# Exploring a minibinder for a Flavobacteriaceae IPExxxVDY family protein

The target, an IPExxxVDY family protein: MAIHRLLDDFEETEFTLIALHSHLEDYRLAYWLNKALNIRLSKAETIEIAAQKVFENFEWLNEQEDVMWNLVANTTYIQKKRRKAVFSLFEAEEQPVKGYLIPEMKKVDYFLKIDTEEMYLNISDITSKIQQIPNIITTYKVAANQLKSKTNLIF

The starting binder, our initial baseline: MSRSRRARRRRQLRRVRRLIARLGGSVSEEELAFRILEELKGRPAPPDTREQFERDPDFRKFVVEVARAKLRELQ

Modelled complex:
């Protein structure tokens, strides 16, 4: 019984996940999120899932509130289907293949991840402020614990 | 890190070095940073992004910080 009780208090996912649909570049979106939400995202190391699947990442650890914020791109471009790039004088014909951080949600451009154990988040207030940013198509909360690829968001 | 990713990183670093050698003395630090981000993306920024860059000093400073971080990651 003690081993089974080890995980009684363990939550599969304890972060808030918000999807953003926008054609904005990552750095421009991070800038507007900082202003809209009064947060301090800065460029951090990319998130690597597998060979060539590297996703842009902006991060802010709010130490006072013990909240971690991440803006992560859902798409990346990889060069892996074309071995002929090595053998061809026509390498300008290389076609990148899209990789996804969360492949079951391919239409999402970015995820905003908010990781805290102590802070209440008013999600509707957050999405309302995000929606006021120019060039946001739509934004909404995602049930992260229902994603097949949810382990890709543990970073 | 895969061999393919390492090779891409080296190509990007060479392109950025060439850009810096060509422009580093003739444009502002902010303009150089913007051009580095375009080079790393492989295409010009959209016109509305360029317009914001030209009119918003705080955005220009943010672009410099982003470019700086990306250069550190490349090396």
């Amino acid at each position: 019984m003690a081993i089974h009780r080890l995980l009684d208090d363990f939550e599969e996912t304890e972060f808030t996940l918000i999807a953003l649909h926008s054609h904005l570049e990552d750095y421009r979106l991070a800038y507007w999120l900082n202003k809209a939400l009064n947060i301090r995202l800065s460029k951090a190391e990319t998130i690597e899932i597998a060979a060539q699947k590297v996703f842009e990442n902006f991060e802010w650890l709010n130490e006072q509130e013990d909240v971690m914020w991440n803006l992560v791109a859902n798409t990346t471009y990889i060069q892996k289907k074309r071995r002929k790039a090595v053998f061809s004088l026509f390498e300008a014909e290389e076609q990148p293949v899209k990789g996804y951080l969360i492949p079951e949600m391919k239409k999402v451009d970015y995820f905003l991840k908010i990781d805290t154990e102590e802070m209440y988040l008013n999600i509707s207030d957050i999405t309302s402020k995000i929606q006021q940013i120019p060039n946001i198509i739509t934004t909404y909360k995602v049930a992260a614990n229902q994603l097949k690829s949810k382990t890709n968001l543990i970073f | 890190m895969s061999r393919s990713r390492r090779a891409r990183r080296r190509r990007q670093l060479r392109r950025v070095r060439r850009l810096i050698a060509r422009l580093g003395g003739s444009v502002s630090e902010e303009e150089l940073a913007f051009r580095i981000l375009e080079e790393l993306k492989g295409r010009p920024a959209p016109p509305d992004t360029r317009e914001q860059f030209e009119r918003d000093p705080d955005f220009r400073k943010f672009v410099v910080e982003v470019a700086r971080a990306k250069l550190r990651e490349l090396q």

All structures here are computed, so every effect on binding is a prediction rather than a measurement.

## Thr49 to Asn

The binder's Thr49 hydrogen-bonds to target Glu25 and Arg28 and nestles against Tyr27. True or false: asparagine in place of Thr49 would boost affinity.

Result: False; predicted affinity drops sharply. No reliable bound arrangement emerges. Threonine's compact pairing of hydroxyl and methyl probably suits this spot.

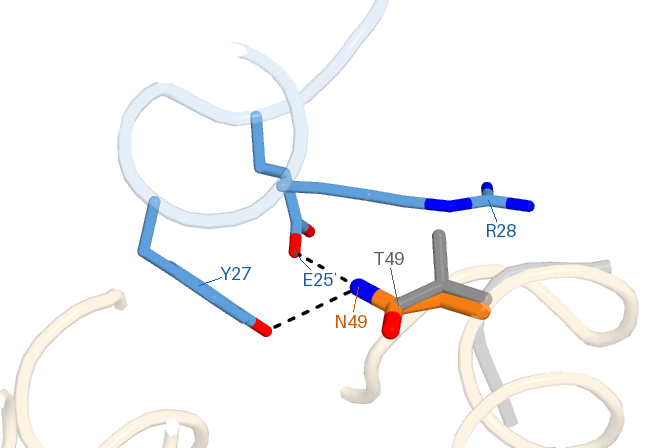
Thr49 to Asn beside target Glu25, Tyr27 and Arg28, with the old side chain gray, the new orange and target residues blue. Only one of the repeated predictions is pictured each time, with dashes for its possible hydrogen bonds; the discussion ignores those that don't recur across predictions.

## Arg8 to Glu

The binder's Arg8 makes no lasting target contact. True or false: glutamate in place of Arg8 strengthens binding.

Result: False; predicted binding is essentially unchanged. Glutamate also stays clear, which likely makes the charge reversal harmless.

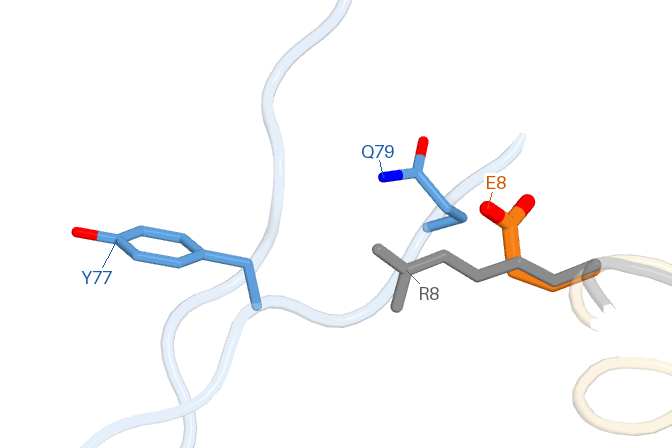
Arg8 to Glu, with target Tyr77 and Gln79.

## Leu37 to Lys

The binder's Leu37 rests on target Tyr27. Does lysine in place of Leu37 enhance binding?

Result: No, it greatly reduces predicted binding. Lysine still reaches Tyr27, but binder Gln52 loses its hydrogen bond to target Trp32, and binder Lys70 stops packing against target Lys43. A charge beside the ring may unsettle the wider interface.

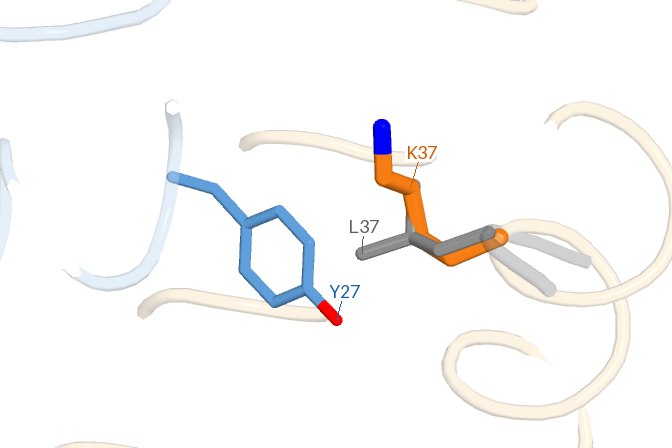
Leu37 to Lys beside target Tyr27.

## Arg5 to Glu

The binder's Arg5 forms a salt bridge with target Glu48, hydrogen-bonds to Thr46 and leans on Val54. With glutamate in place of Arg5, how does binding compare?

Result: The variant is predicted to bind better and becomes the baseline. Only the Val54 contact survives, and binder Glu73 now sits near the like-charged target Glu45, so the contacts do not explain the gain.

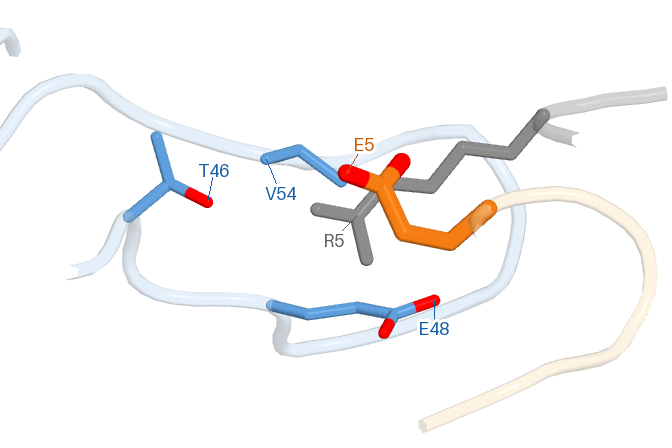
Arg5 to Glu, with target Thr46, Glu48 and Val54.

## Ser2 to His, Phe34 to Ile, Asp48 to Glu

Binder Ser2 hydrogen-bonds to target Glu48, Phe34 grazes target Tyr27, and Asp48 pairs with target Arg28. True or false: histidine, isoleucine and glutamate in their respective places would raise affinity.

Result: False; modelled affinity falls steeply. His2 rests on target Ala51, Ile34 makes no lasting contact, and the binder's new Glu48 only brushes Arg28. Losing the hydrogen bond and salt bridge may matter, but no replacement is isolated.

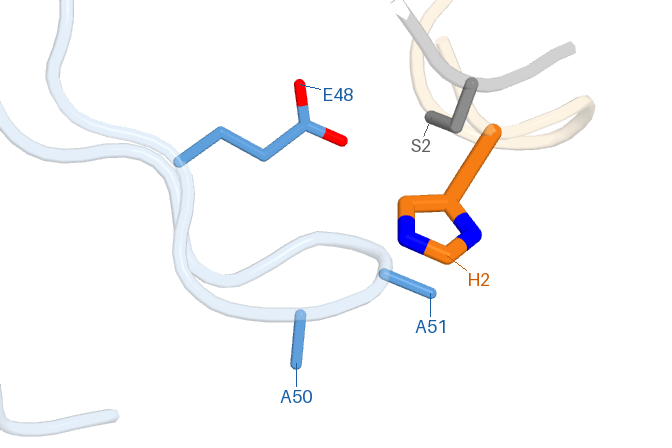
Ser2 to His, with target Glu48, Ala50 and Ala51.

## Glu5 to Ala

The binder's Glu5 leans on target Val54. True or false: alanine in place of Glu5 strengthens binding.

Result: False; predicted binding weakens. Alanine merely skims target Glu48 and Ala51, and seems too short to reach Val54.

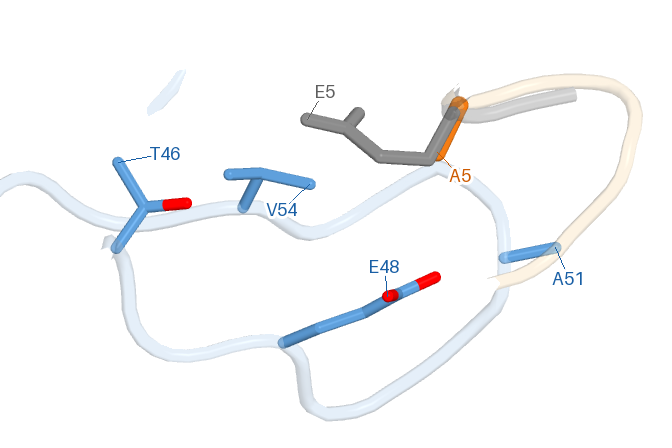
Glu5 to Ala, with target Glu48, Ala51 and Val54.

## Gln52 to Glu

The binder's Gln52, in helix 3, hydrogen-bonds to target Arg28 and Trp32. Does glutamate in place of Gln52 enhance binding?

Result: Yes, predicted binding improves, making this the baseline. Glutamate keeps the Trp32 bond and forms a salt bridge with Arg28, while binder Asp56 and Phe59 engage target Tyr31 more closely. Adding a complementary charge at the same reach is the likely benefit.

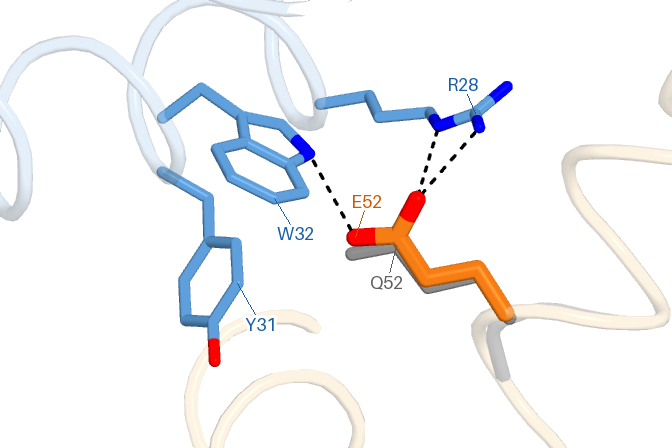
Gln52 to Glu, with target Arg28, Tyr31 and Trp32.

## Ser4 to Gln

The binder's Ser4 just brushes the target's Gln52. How does the binder fare with glutamine in place of Ser4?

Result: It is expected to bind comparably, so the baseline stays. Glutamine hydrogen-bonds to target Gln52, but binder Asp56 loses its packing on target Tyr31, perhaps offsetting that.

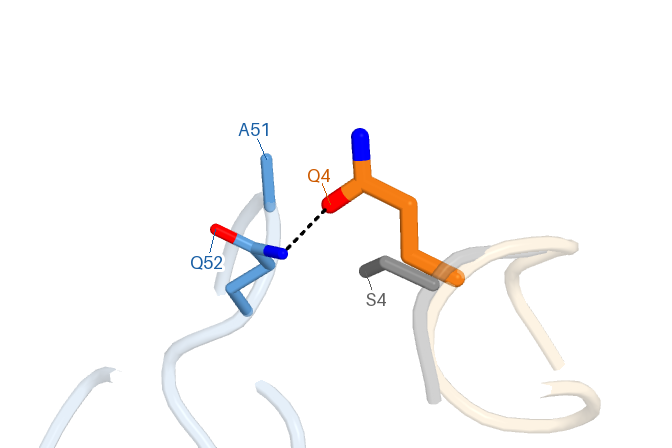
Ser4 to Gln, with target Ala51 and Gln52.

## Met1 to Ile, Phe62 to Ala, Glu73 to Ala

Binder Met1 grazes target Glu48, Phe62 sits among target Tyr27, Ala30, Tyr31 and Phe58, and Glu73 bonds with target Lys43 and Thr46. True or false: isoleucine in place of Met1, with alanine at both other positions, would boost affinity.

Result: False; computed affinity plunges. The complex cannot be modelled with confidence. Removing both an aromatic ring and a salt bridge is plausibly costly, though their shares are unknown.

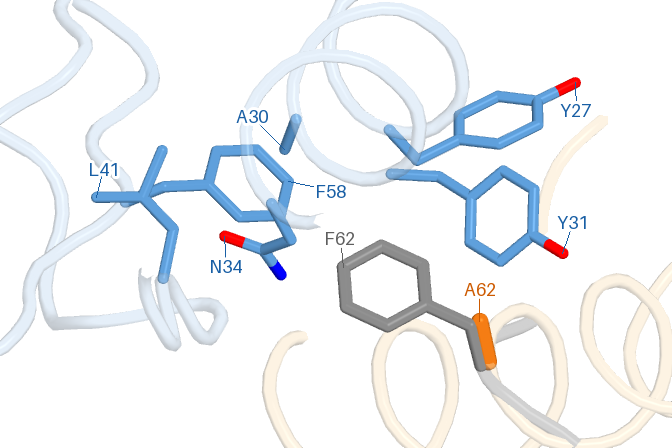
Phe62 to Ala, overlaid on the baseline pose, with target Tyr27, Tyr31 and Phe58.

## Phe62 to His

The binder's Phe62, in helix 4, occupies that largely aromatic target patch. True or false: histidine in place of Phe62 strengthens binding.

Result: False; predicted binding is much weaker. Histidine hydrogen-bonds to the backbone of target Tyr27 and touches Tyr31, but loses Ala30 and Phe58. The patch apparently prefers a larger, nonpolar ring.

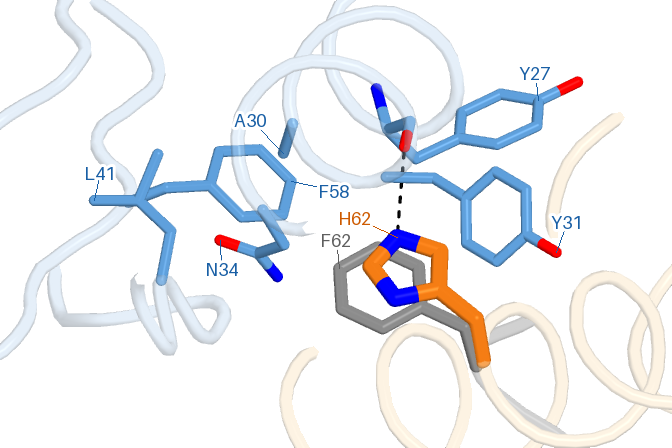
Phe62 to His, with target Tyr27, Ala30, Tyr31 and Phe58.

## Asp56 to Gln

The binder's loop residue Asp56 touches and hydrogen-bonds to target Tyr31. Does glutamine in place of Asp56 enhance binding?

Result: No, it sharply reduces predicted binding. The binder's placement becomes uncertain. A short carboxylate may be needed to meet the tyrosine or shape the loop.

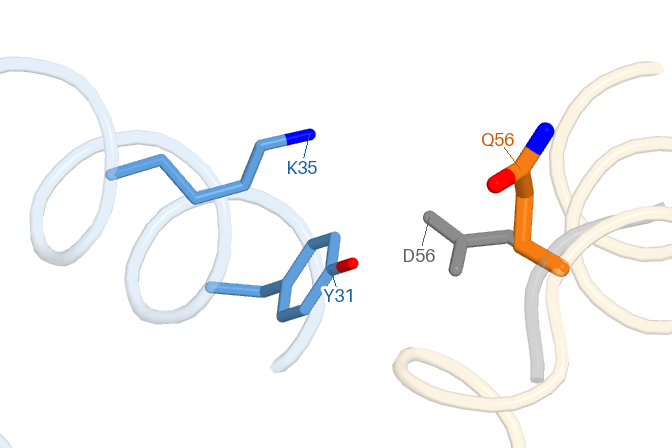
Asp56 to Gln, overlaid on the baseline pose, with target Tyr31 and Lys35.

## Glu52 to Asn

The binder's Glu52 links target Arg28 and Trp32. With asparagine in place of Glu52, how does binding compare?

Result: The variant is predicted to bind far worse. Asparagine hydrogen-bonds to both but gives up the salt bridge and the packing on Trp32. Since neutral glutamine fared only plainly behind glutamate, shorter reach probably contributes.

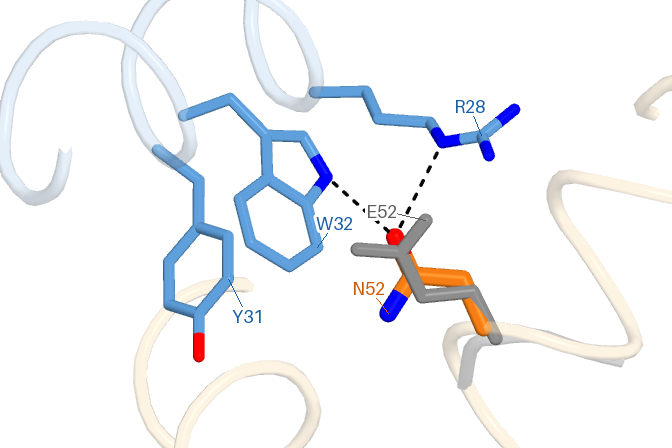
Glu52 to Asn, with target Arg28, Tyr31 and Trp32.

## Arg11 to Lys, Ala45 to Ser, Phe62 to Thr

Binder Arg11 hydrogen-bonds to target Gln79, Ala45 skims target Glu25 and Tyr27, and Phe62 fills the aromatic patch. True or false: lysine, serine and threonine in their respective places would raise affinity.

Result: False; predicted affinity falls heavily. No dependable complex appears. Losing the ring is a reasonable suspect, though the other replacements may contribute.

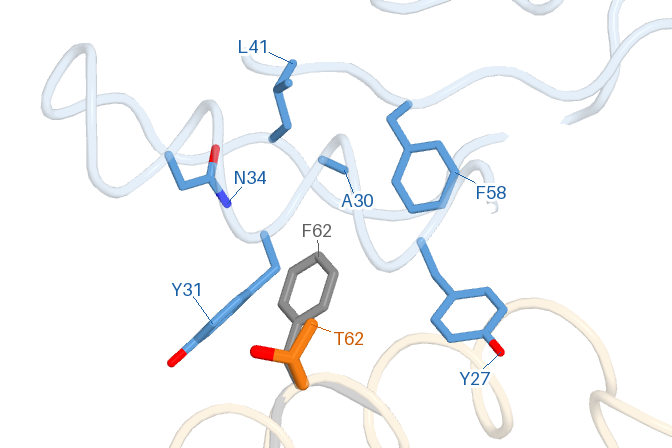
Phe62 to Thr, overlaid on the baseline pose, with target Tyr27, Tyr31 and Phe58.

## Ser2 to Glu

The binder's Ser2 hydrogen-bonds to target Glu48 through both side chain and backbone. True or false: glutamate in place of Ser2 strengthens binding.

Result: False; modelled binding weakens. Glutamate holds no contact, and binder Glu5 leaves target Val54. Repulsion from Glu48 may loosen this end of the binder.

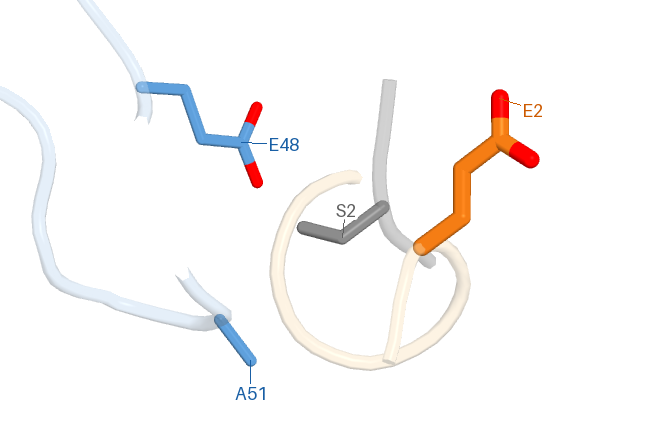
Ser2 to Glu, with target Glu48 and Ala51.

## Ser4 to Ile, Leu37 to Ser, Phe62 to Gln

Binder Ser4 brushes target Gln52, while Leu37 and Phe62 both press on target Tyr27. Do isoleucine, serine and glutamine in their respective places enhance binding?

Result: No, predicted binding is greatly reduced. The docking is unreliable. Stripping nonpolar cover from Tyr27 could be responsible, but the effects cannot be separated.

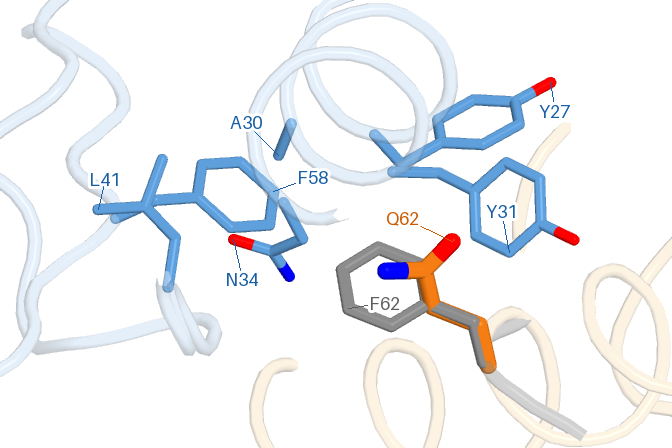
Phe62 to Gln, overlaid on the baseline pose, with target Tyr27, Tyr31 and Phe58.

## Glu5 to Val, Glu52 to Tyr, Glu73 to Asp

These binder glutamates contact target Val54, Arg28 with Trp32, and Lys43 with Thr46, respectively. How does the binder fare with valine, tyrosine and aspartate in their places?

Result: It is expected to bind far worse. No trustworthy pose is found. Tyrosine cannot form a salt bridge and aspartate may fall short of its partners, though neither is tested alone.

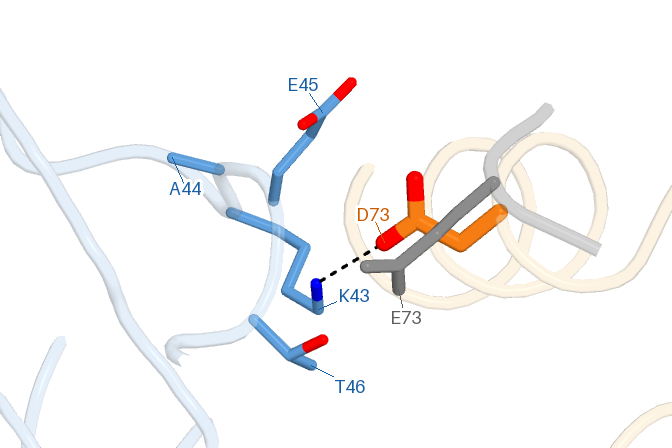
Glu73 to Asp, with target Lys43, Glu45 and Thr46.

## Arg9 to Glu, Phe34 to Tyr, Phe62 to Leu

Binder Arg9 bonds with target Glu45 and Thr46, Phe34 grazes target Tyr27, and Phe62 occupies the aromatic patch. True or false: glutamate, tyrosine and leucine in their respective places would boost affinity.

Result: False; computed affinity drops steeply. The bound geometry is left in doubt. Repulsion from Glu45 and a poorly filled patch are both possible causes.

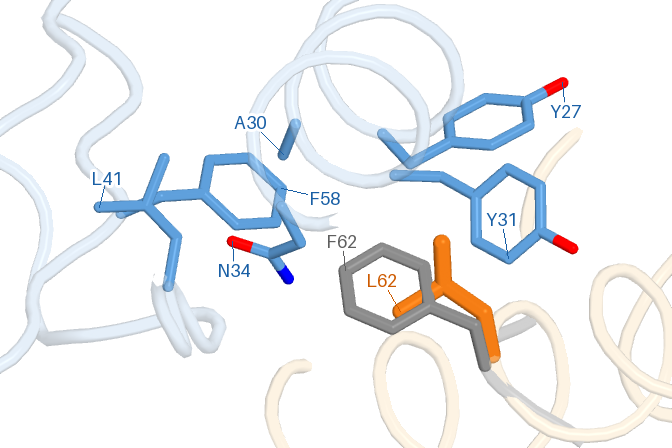
Phe62 to Leu, overlaid on the baseline pose, with target Tyr27, Tyr31 and Phe58.

## Glu52 to Arg

The binder's Glu52 pairs with target Arg28 beside Trp32. True or false: arginine in place of Glu52 strengthens binding.

Result: False; predicted binding is far weaker. No convincing complex forms, probably because a bulky positive group now faces Arg28.

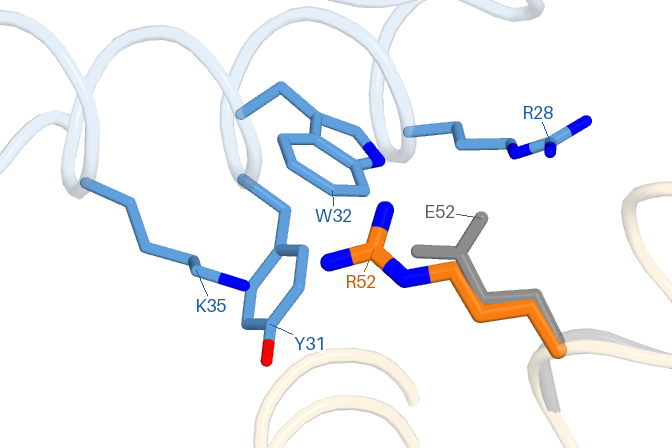
Glu52 to Arg, overlaid on the baseline pose, with target Arg28, Trp32 and Lys35.

## Arg10 to Glu, Glu51 to Arg, Glu52 to Gln

Binder Arg10 and Glu51 make no lasting target contact, while Glu52 holds target Arg28 and Trp32. Do glutamate, arginine and glutamine in their respective places enhance binding?

Result: Yes, predicted binding improves, and this becomes the baseline. Gln52 hydrogen-bonds to both partners without the salt bridge, and binder Phe59 loses its backbone bond to target Tyr31. Glu10 and Arg51 stay clear of the target. The contacts do not explain the gain, and no single replacement can take credit.

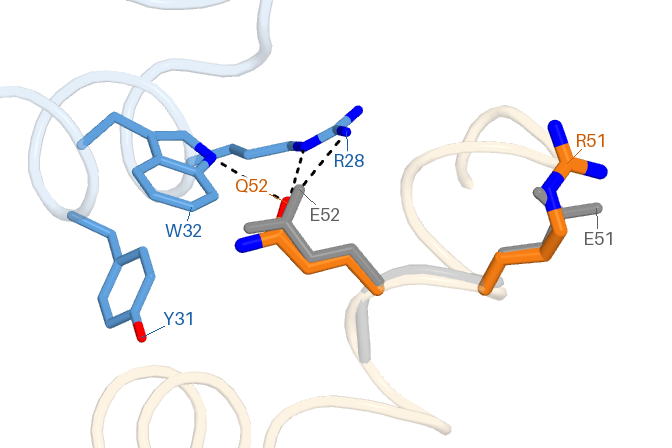
Glu52 to Gln and Glu51 to Arg, with target Arg28, Tyr31 and Trp32.

## What this target wants

That last variant is the best overall, predicted to bind far better than the start. It differs by glutamate in place of Arg5 and Arg10, and arginine in place of Glu51.

The final binder: MSRSERARRERQLRRVRRLIARLGGSVSEEELAFRILEELKGRPAPPDTRRQFERDPDFRKFVVEVARAKLRELQ

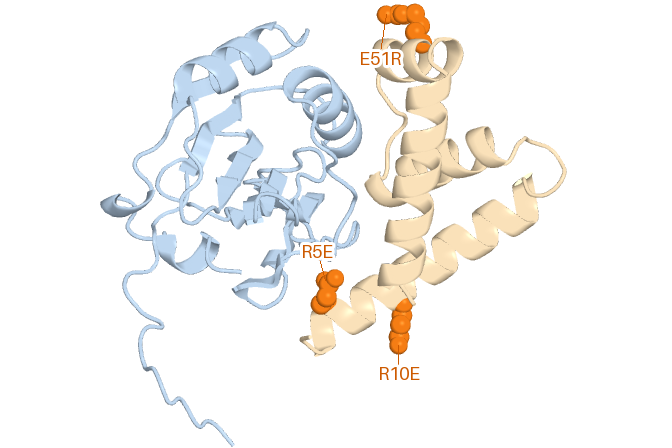
The final complex, target pale blue and binder pale orange, with side chains that differ from the start as orange spheres.

The predictions favor nonpolar cover around target Tyr27, Tyr31 and Phe58, especially from binder Phe62 and Leu37. Binder Phe59, Val63 and Val66 also pack here but are never varied.

Around that core, they favor precisely sized polar side chains on the binder: Thr49 for target Glu25 and Arg28, glutamine or glutamate at 52 for Arg28 and Trp32, and Asp56 for Tyr31. Binder Asp48 and Glu73 supply salt bridges to target Arg28 and Lys43, though both are changed only alongside other residues. Near the binder's N-terminus, Ser2 and Glu5 are preferred, while positions 4 and 8 tolerate the replacements tried singly.

The models argue against polar replacements at binder positions 37 and 62, a shorter or positive side chain at 52, and an acid at 2. They also caution that an extra hydrogen bond or salt bridge need not improve predicted binding.